Q: What chemical problem does this site pose?

A: The target, a 4Fe-4S Mo/W bis-MGD-type domain-containing protein from Eggerthellaceae, presents greasy side chains interspersed with arginines. A binder must cover the former while accommodating the latter's positive charge. The structures and binding effects here are all computed predictions, not measurements.

Q: The target sequence is: MASVRHFTCVSCPIGCELDVAVDDEGAVASVAGNTCKRGITYAIDEVTDPKRVLTSLVRVDGRTMPASVRSASAVPKALIPDCIEALRSVDIMPPVRIGDVVLANVCGTGVDVIATRNMD

The starting minibinder, 93 residues long, is: SEESERESVKEMLKVALDSIKEFEDGDDADEDALDKFLEKLEGLLEQSMNEETMKVAEEIMRLINIAIVSDDPKQAIEVLNRELQKLIDKHFN

The predicted pose of the binder on its target:
């Protein structure tokens, strides 16, 4: 039995309302309601490759207190374990400022991980 | 001291488990719940600032991030409990 999922596309300011048909195996069967190809891509990604903002800690050289970090935008949920493993080997130098890129293009996502805490 | 370090690890474990239960009770895990957990973890690190408690905190963050993306949250909590107990055993036995 196929199911239909409803999304509001956030890929552009228009905010298209999307209806996505998903088959019994979880694959996208169809997409309706999109105004542009970005809506199709968004719907497929949401069903097959859900995303979340990554939040973690990284080591700061010479300090016992780590720096908090987050991904600059959402990354694929399936890649979060890999992204966390990549961050375990990162050791940044003080001073740390909010917005500093801690790890660029984490796991090939095109998304940078940035500091969310100042540390002198 | 090993007793102070052990108590800090136990408290980090409790905070982690409480945070994950909130994820189960909510409609979805959200950034606010994870941010609140991170703030509590940072507070505990400040109370026992040493390399070992920092390593435990890092591992807790790893396990929590894996759990919140799990397709089976109840099983993920069981795995988290088991892995955190291994961390306690490793550091204190």
């Amino acid at each position: 039995m196929a199911s239909v999922r409803h999304f509001t596309c956030v890929s552009c300011p228009i905010g298209c309302e999307l209806d996505v048909a998903v088959d019994d195996e979880g694959a996208v069967a169809s997409v309706a309601g999109n105004t542009c190809k970005r809506g199709i891509t968004y719907a497929i990604d949401e069903v097959t490759d859900p995303k979340r903002v990554l939040t973690s800690l990284v080591r700061v050289d010479g300090r016992t207190m780590p720096a908090s970090v987050r991904s600059a935008s959402a990354v694929p949920k399936a890649l979060i374990p890999d992204c966390i493993e990549a961050l375990r080997s990162v050791d940044i130098m003080p001073p740390v400022r909010i917005g500093d890129v801690v790890l660029a293009n984490v796991c090939g996502t095109g998304v940078d991980v940035i500091a969310t805490r100042n540390m002198d | 001291s090993e007793e102070s370090e052990r108590e800090s690890v136990k408290e980090m474990l409790k905070v982690a488990l409480d945070s994950i239960k909130e994820f189960e009770d909510g409609d979805d895990a959200d950034e606010d719940a994870l941010d609140k957990f991170l703030e509590k973890l940072e507070g505990l690190l400040e109370q026992s600032m040493n390399e070992e408690t920092m390593k435990v905190a890092e591992e807790i963050m790893r396990l929590i991030n894996i759990a919140i993306v799990s397709d089976d949250p109840k099983q993920a909590i069981e795995v988290l409990n088991r892995e955190l107990q291994k961390l306690i055993d490793k550091h204190f036995n």

What verdict would you give M49A?

A: Favourable; predicted binding goes up, and this becomes the current lead. The binder's loop residue Met49 rests on target Thr64, while alanine reaches both Thr64 and Met65, although binder Glu42 loses contact with Met65. A smaller side chain may let the loop settle closer.

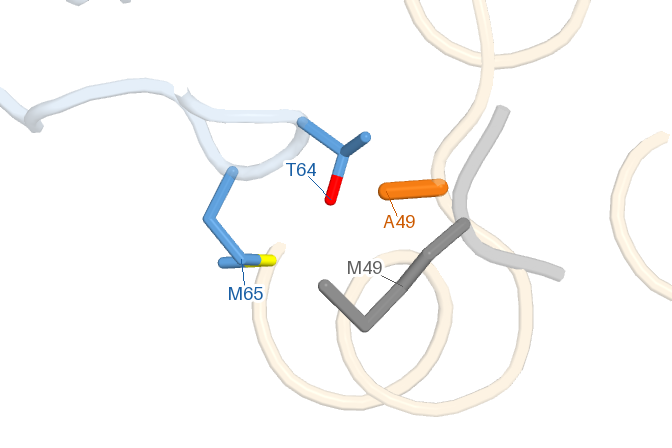
M49A beside target Thr64 and Met65, with the old side chain gray, the new one orange and target residues blue. Here and below, any dashes link polar atoms that lie close in one sampled model; the text follows the consensus of the predictions, so the two can differ.

Q: Which way does binding move with L41Q/E51R?

A: Sharply downward in the prediction, with no reliable bound arrangement. In the binder, Leu41 on helix 2 only grazes target Leu57, while Glu51 on helix 3 forms a salt bridge with target Arg59. Charge repulsion could be responsible, as could making a greasy position polar.

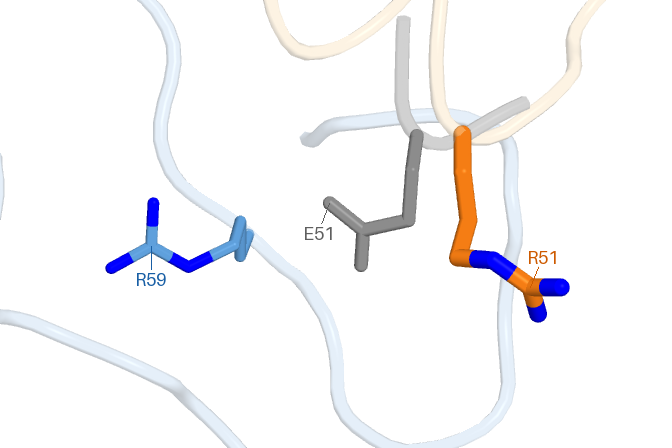
E51R with target Arg59.

Q: If you tried V69I, what would you anticipate?

A: Essentially no predicted change. Like valine, isoleucine at this helix 3 position lies against target Lys77, Ile80 and Pro81. A backbone hydrogen bond to Lys77 appears, but binder Arg62 stops packing against target Arg88.

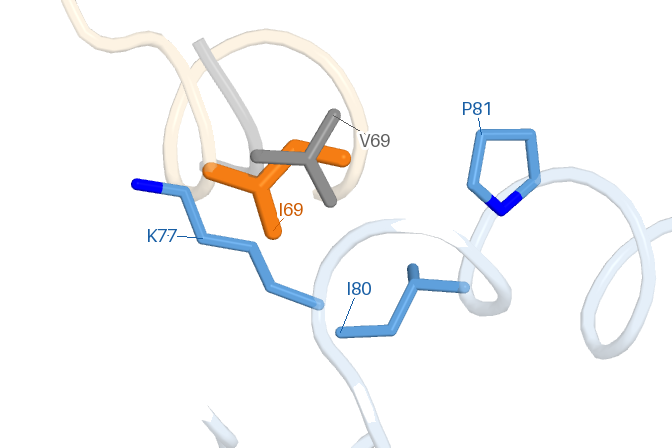
V69I with target Lys77, Ile80 and Pro81.

Q: What is your verdict on E31Q/E46Q?

A: Neutral; modelled binding is flat. Binder position 31, on helix 2, trades contact with target Val53 for a hydrogen bond to Thr55. Binder loop position 46 stays on target Met65 but loses its salt bridge to Arg117, which therefore looks dispensable.

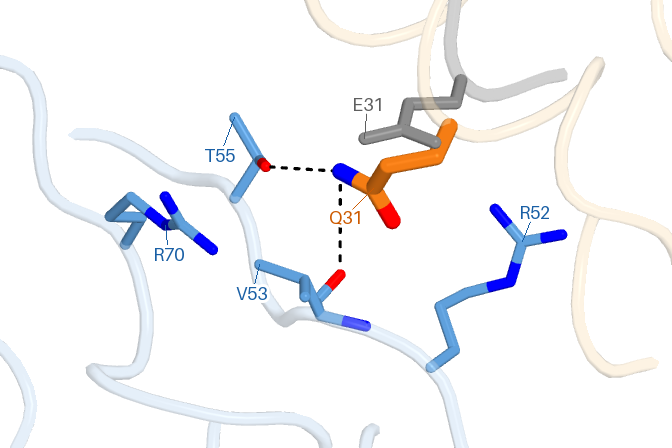
E31Q with target Arg52, Val53, Thr55 and Arg70.

Q: Does K55E shift binding in either direction?

A: No shift is predicted. An acid might suit the nearby target Arg59, but lysine and glutamate at this helix 3 position both merely brush it.

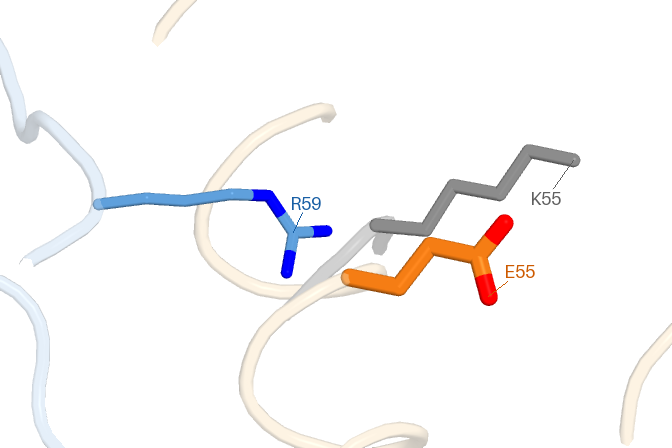
K55E with target Arg59.

Q: What would you expect from E58N?

A: A predicted decline. Binder Glu58, on helix 3, lies along target Arg59 and pairs with its charge. The shorter, neutral asparagine does neither and scarcely reaches target Leu57.

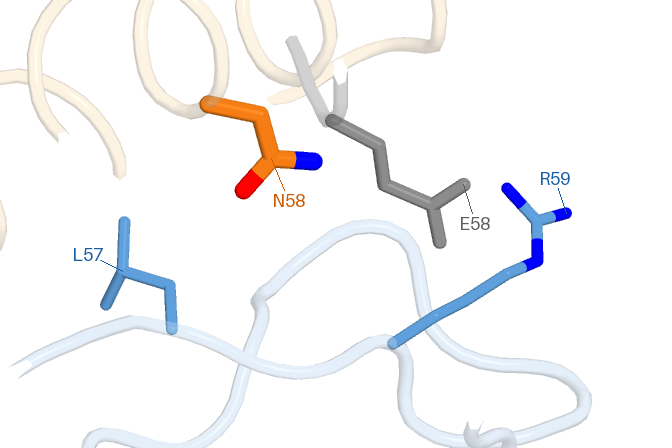
E58N with target Leu57 and Arg59.

Q: How would you judge L38F/E51K?

A: Strongly unfavourable; predicted binding drops, and no dependable complex emerges. Binder Leu38, on helix 2, fits against target Leu57 and Ser68, where a ring may be too bulky. Lysine also removes binder Glu51's pairing with target Arg59. Both variants making position 51 positive fare badly, though each carries another mutation.

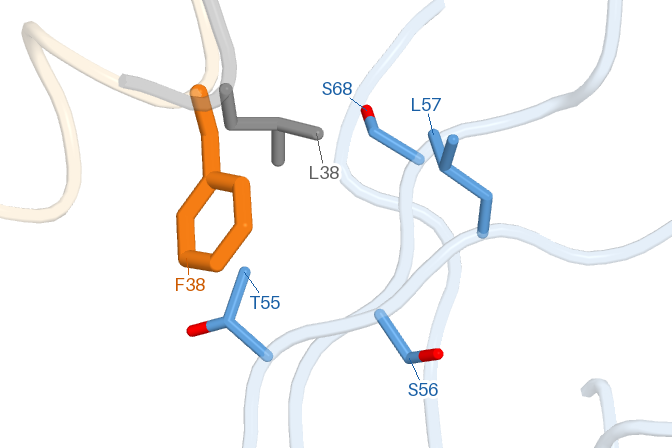
L38F with target Thr55, Ser56, Leu57 and Ser68.

Q: In which direction does E59K take binding?

A: Neither, according to the prediction. Binder Glu59, on helix 3, forms a salt bridge with target Arg88, while lysine finds no lasting partner. Exposed ion pairs often contribute little, since water competes for both charges.

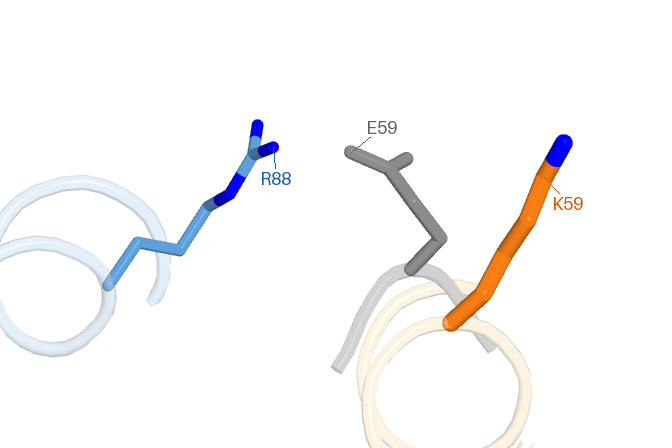
E59K with target Arg88.

Q: What outcome would you anticipate for L45V?

A: A decline in computed binding. Binder Leu45, on helix 2, spans target Met65 and Pro66. Valine reaches only Met65, and binder Ala49 loses target Thr64, suggesting that leucine's length supports this whole patch.

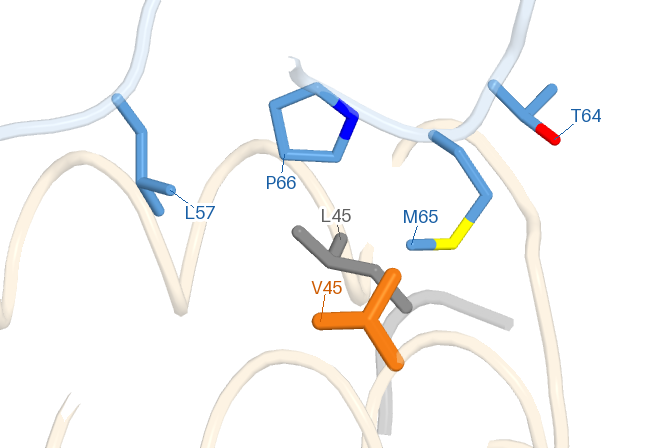
L45V with target Leu57, Thr64, Met65 and Pro66.

Q: What verdict does E42A/V69I get?

A: Very unfavourable in the prediction, which cannot place the binder with confidence. Binder Glu42, on helix 2, hydrogen-bonds to target Ser68 and pairs with Arg117; alanine can do neither. Since V69I alone is neutral, losing Glu42 is the likely cause.

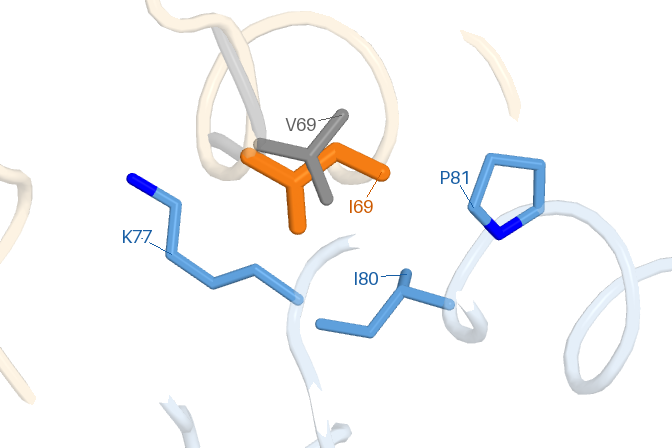
V69I, with the variant laid onto the earlier design's pose, beside target Lys77, Ile80 and Pro81.

Q: Does binding rise or fall with E46K/V69A?

A: It is predicted to stay level. Binder Lys46 keeps contact with target Met65 but puts a like charge near Arg117, in place of a salt bridge. Binder Ala69 retains target Lys77 and Ile80 while losing Pro81. Both positions appear forgiving.

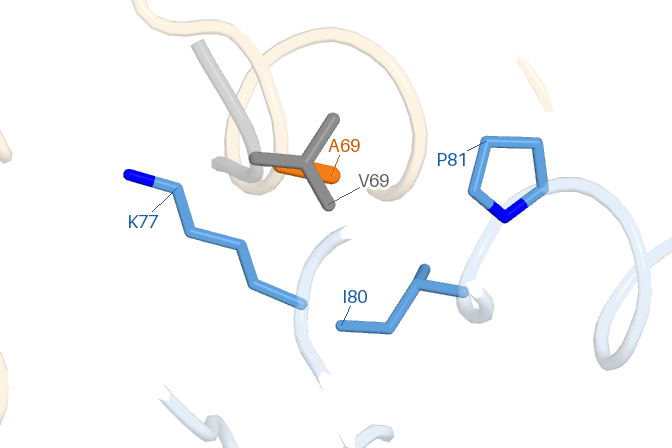
V69A with target Lys77, Ile80 and Pro81.

Q: Suppose you tried E58R?

A: Expect essentially no change in binding. The salt bridge to target Arg59 gives way to a like-charge approach, but arginine packs against target Val58 and hydrogen-bonds to the backbone of Leu57, Leu87 and Arg88. Its reach plausibly compensates in a way asparagine's cannot.

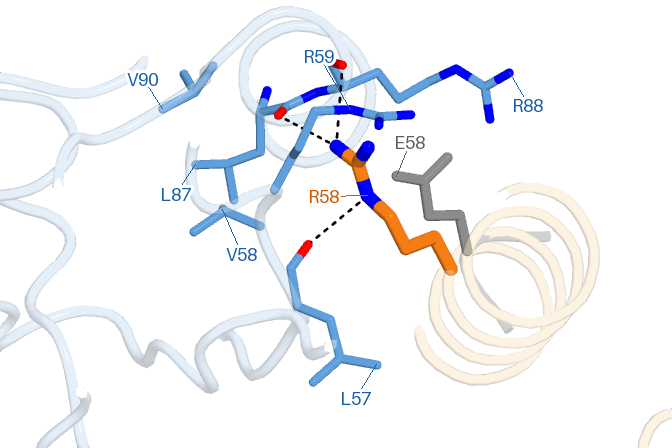
E58R with target Leu57, Val58, Arg59, Leu87, Arg88 and Val90.

Q: What is the verdict on D27Y/E46F/M54I?

A: Strongly unfavourable; predicted binding falls, leaving no trustworthy pose. In the current lead, loop residue Asp27 has no steady partner, Glu46 meets target Met65 and Arg117, and Met54 on helix 3 rests on target Arg59 and Pro66. Branched isoleucine may fit poorly there, but the three effects cannot be separated.

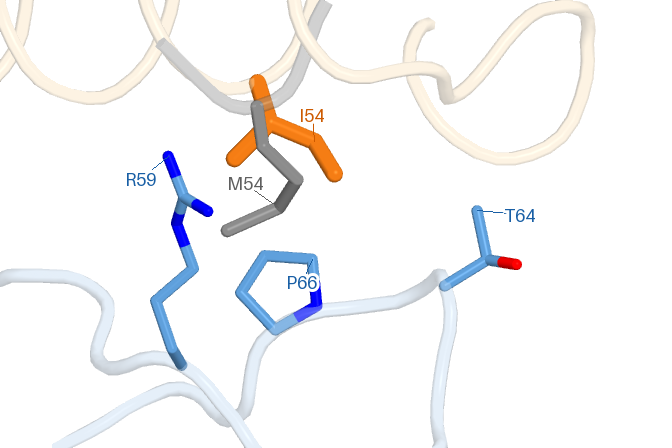
M54I with target Arg59, Thr64 and Pro66.

Q: Which direction does binding take with K55E/E58F/V69I?

A: Upward: predicted binding improves, and all three mutations enter the current lead. Binder Phe58 gives up a salt bridge but nestles among target Leu57, Val58, Arg59, Pro66 and Arg88. Binder Glu55 now pairs with both arginines, while Ile69 keeps valine's partners. K55E and V69I are each neutral alone, so the ring may supply the gain, or may cooperate with Glu55 as it takes over the charge pairing.

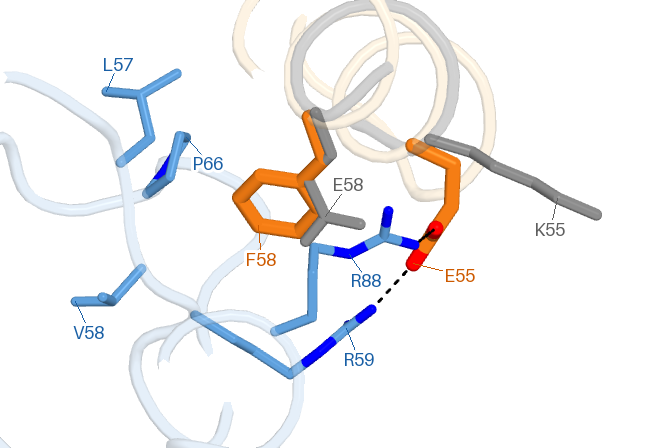
E58F and K55E with target Leu57, Val58, Arg59, Pro66 and Arg88.

Q: What would you anticipate from D28S?

A: Essentially no modelled change. Neither side chain at this binder loop position holds onto the target, and binder Ala49 slips off target Met65 at no apparent cost.

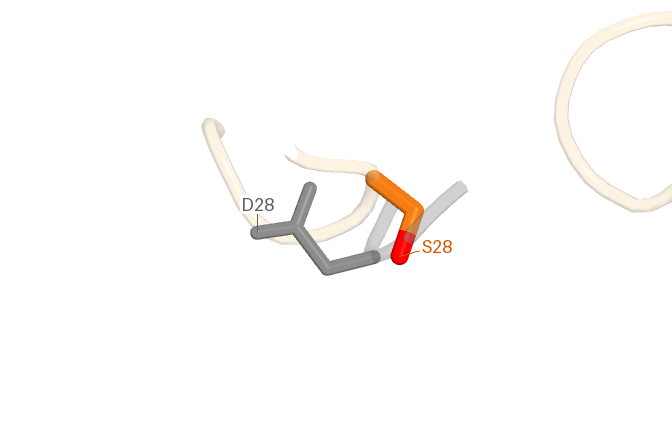
D28S, with no target residue close enough to draw.

Q: How would you rate E46V/A57I?

A: Unfavourable; predicted binding goes down, and the binder shifts. Its position 46 leaves target Met65 and Arg117 for Ser56, Leu57 and Ser68, while its position 57, on helix 3, still only skims target Leu57. New contacts form, including binder Glu42 with target Arg52, but binder Glu31, Leu34 and Leu38 lose target Val53, Thr55 and Leu57, respectively. That lost packing probably outweighs the gains.

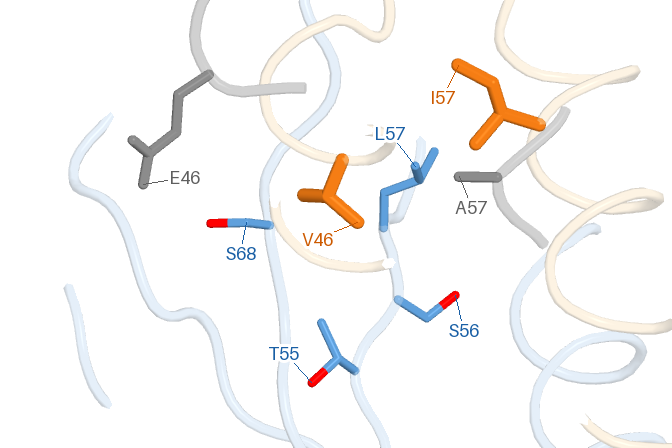
E46V and A57I, with the old binder laid onto the new pose, beside target Thr55, Ser56, Leu57 and Ser68.

Q: Where does binding go with Q47G/M54F?

A: Upward in the prediction, making this the current lead. Binder Met54 touches target Thr64 and Pro66, whereas phenylalanine covers Leu57, Val58, Arg59 and Pro66. Binder Phe58 moves from target Leu57 and Val58 to Ile84 and Leu87, and binder Asp27 pairs with target Lys77. The rings seem to share out the greasy surface. Loop position 47 has no steady contact before or after, though glycine's flexibility could contribute.

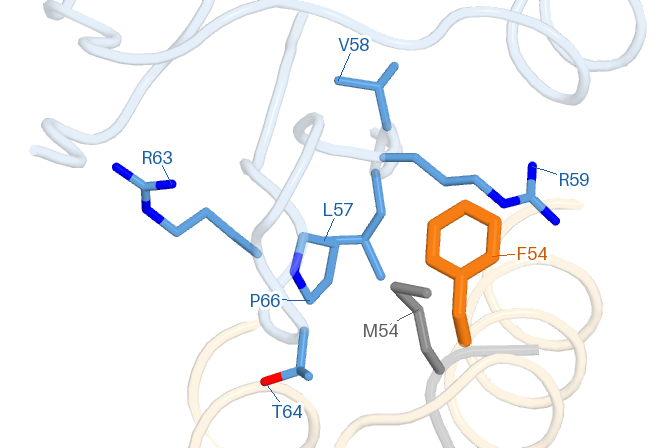
M54F with target Leu57, Val58, Arg59, Arg63, Thr64 and Pro66.

Q: Which design is best overall?

A: That one, carrying Q47G/M49A/M54F/K55E/E58F/V69I. It has a confidently modelled interface and is predicted to bind far better than the start.

Its sequence is: SEESERESVKEMLKVALDSIKEFEDGDDADEDALDKFLEKLEGLLEGSANEETFEVAFEIMRLINIAIISDDPKQAIEVLNRELQKLIDKHFN

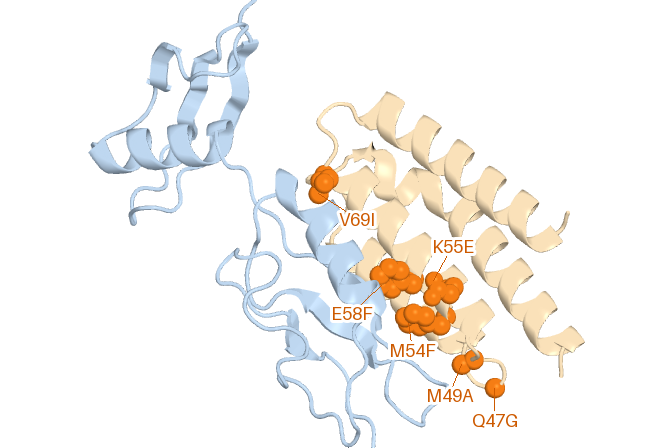
The final complex, with the target pale blue, the binder pale orange and side chains that differ from the start as orange spheres.

Q: What does this target want from a binder?

A: The predictions favour broad hydrophobic coverage edged with acids. On the binder's helix 3, that means aromatic rings at 54 and 58, covering the target from Leu57 and Pro66 across to Ile84 and Leu87. On helix 2, they favour keeping Leu34 and Leu38 against target Thr55 and Leu57, and Leu45 across Met65 and Pro66, with a small residue at 49 in the following loop.

Around that core, they favour binder Glu42 facing target Arg117, Glu51 facing Arg59 and, alongside Phe58, Glu55 between Arg59 and Arg88. Binder Asn65, unvaried here, hydrogen-bonds to the backbone of target Thr55. The charges at binder positions 46 and 59 and the size of 69 seem to matter less.

The predictions argue against shortening binder Leu45, placing a short polar residue at 58 or stripping the acid from 42. A positive charge at 51, glutamine at 41, a ring at 38 and greasy replacements at 46 are also suspect, though these appear only in combination with other mutations.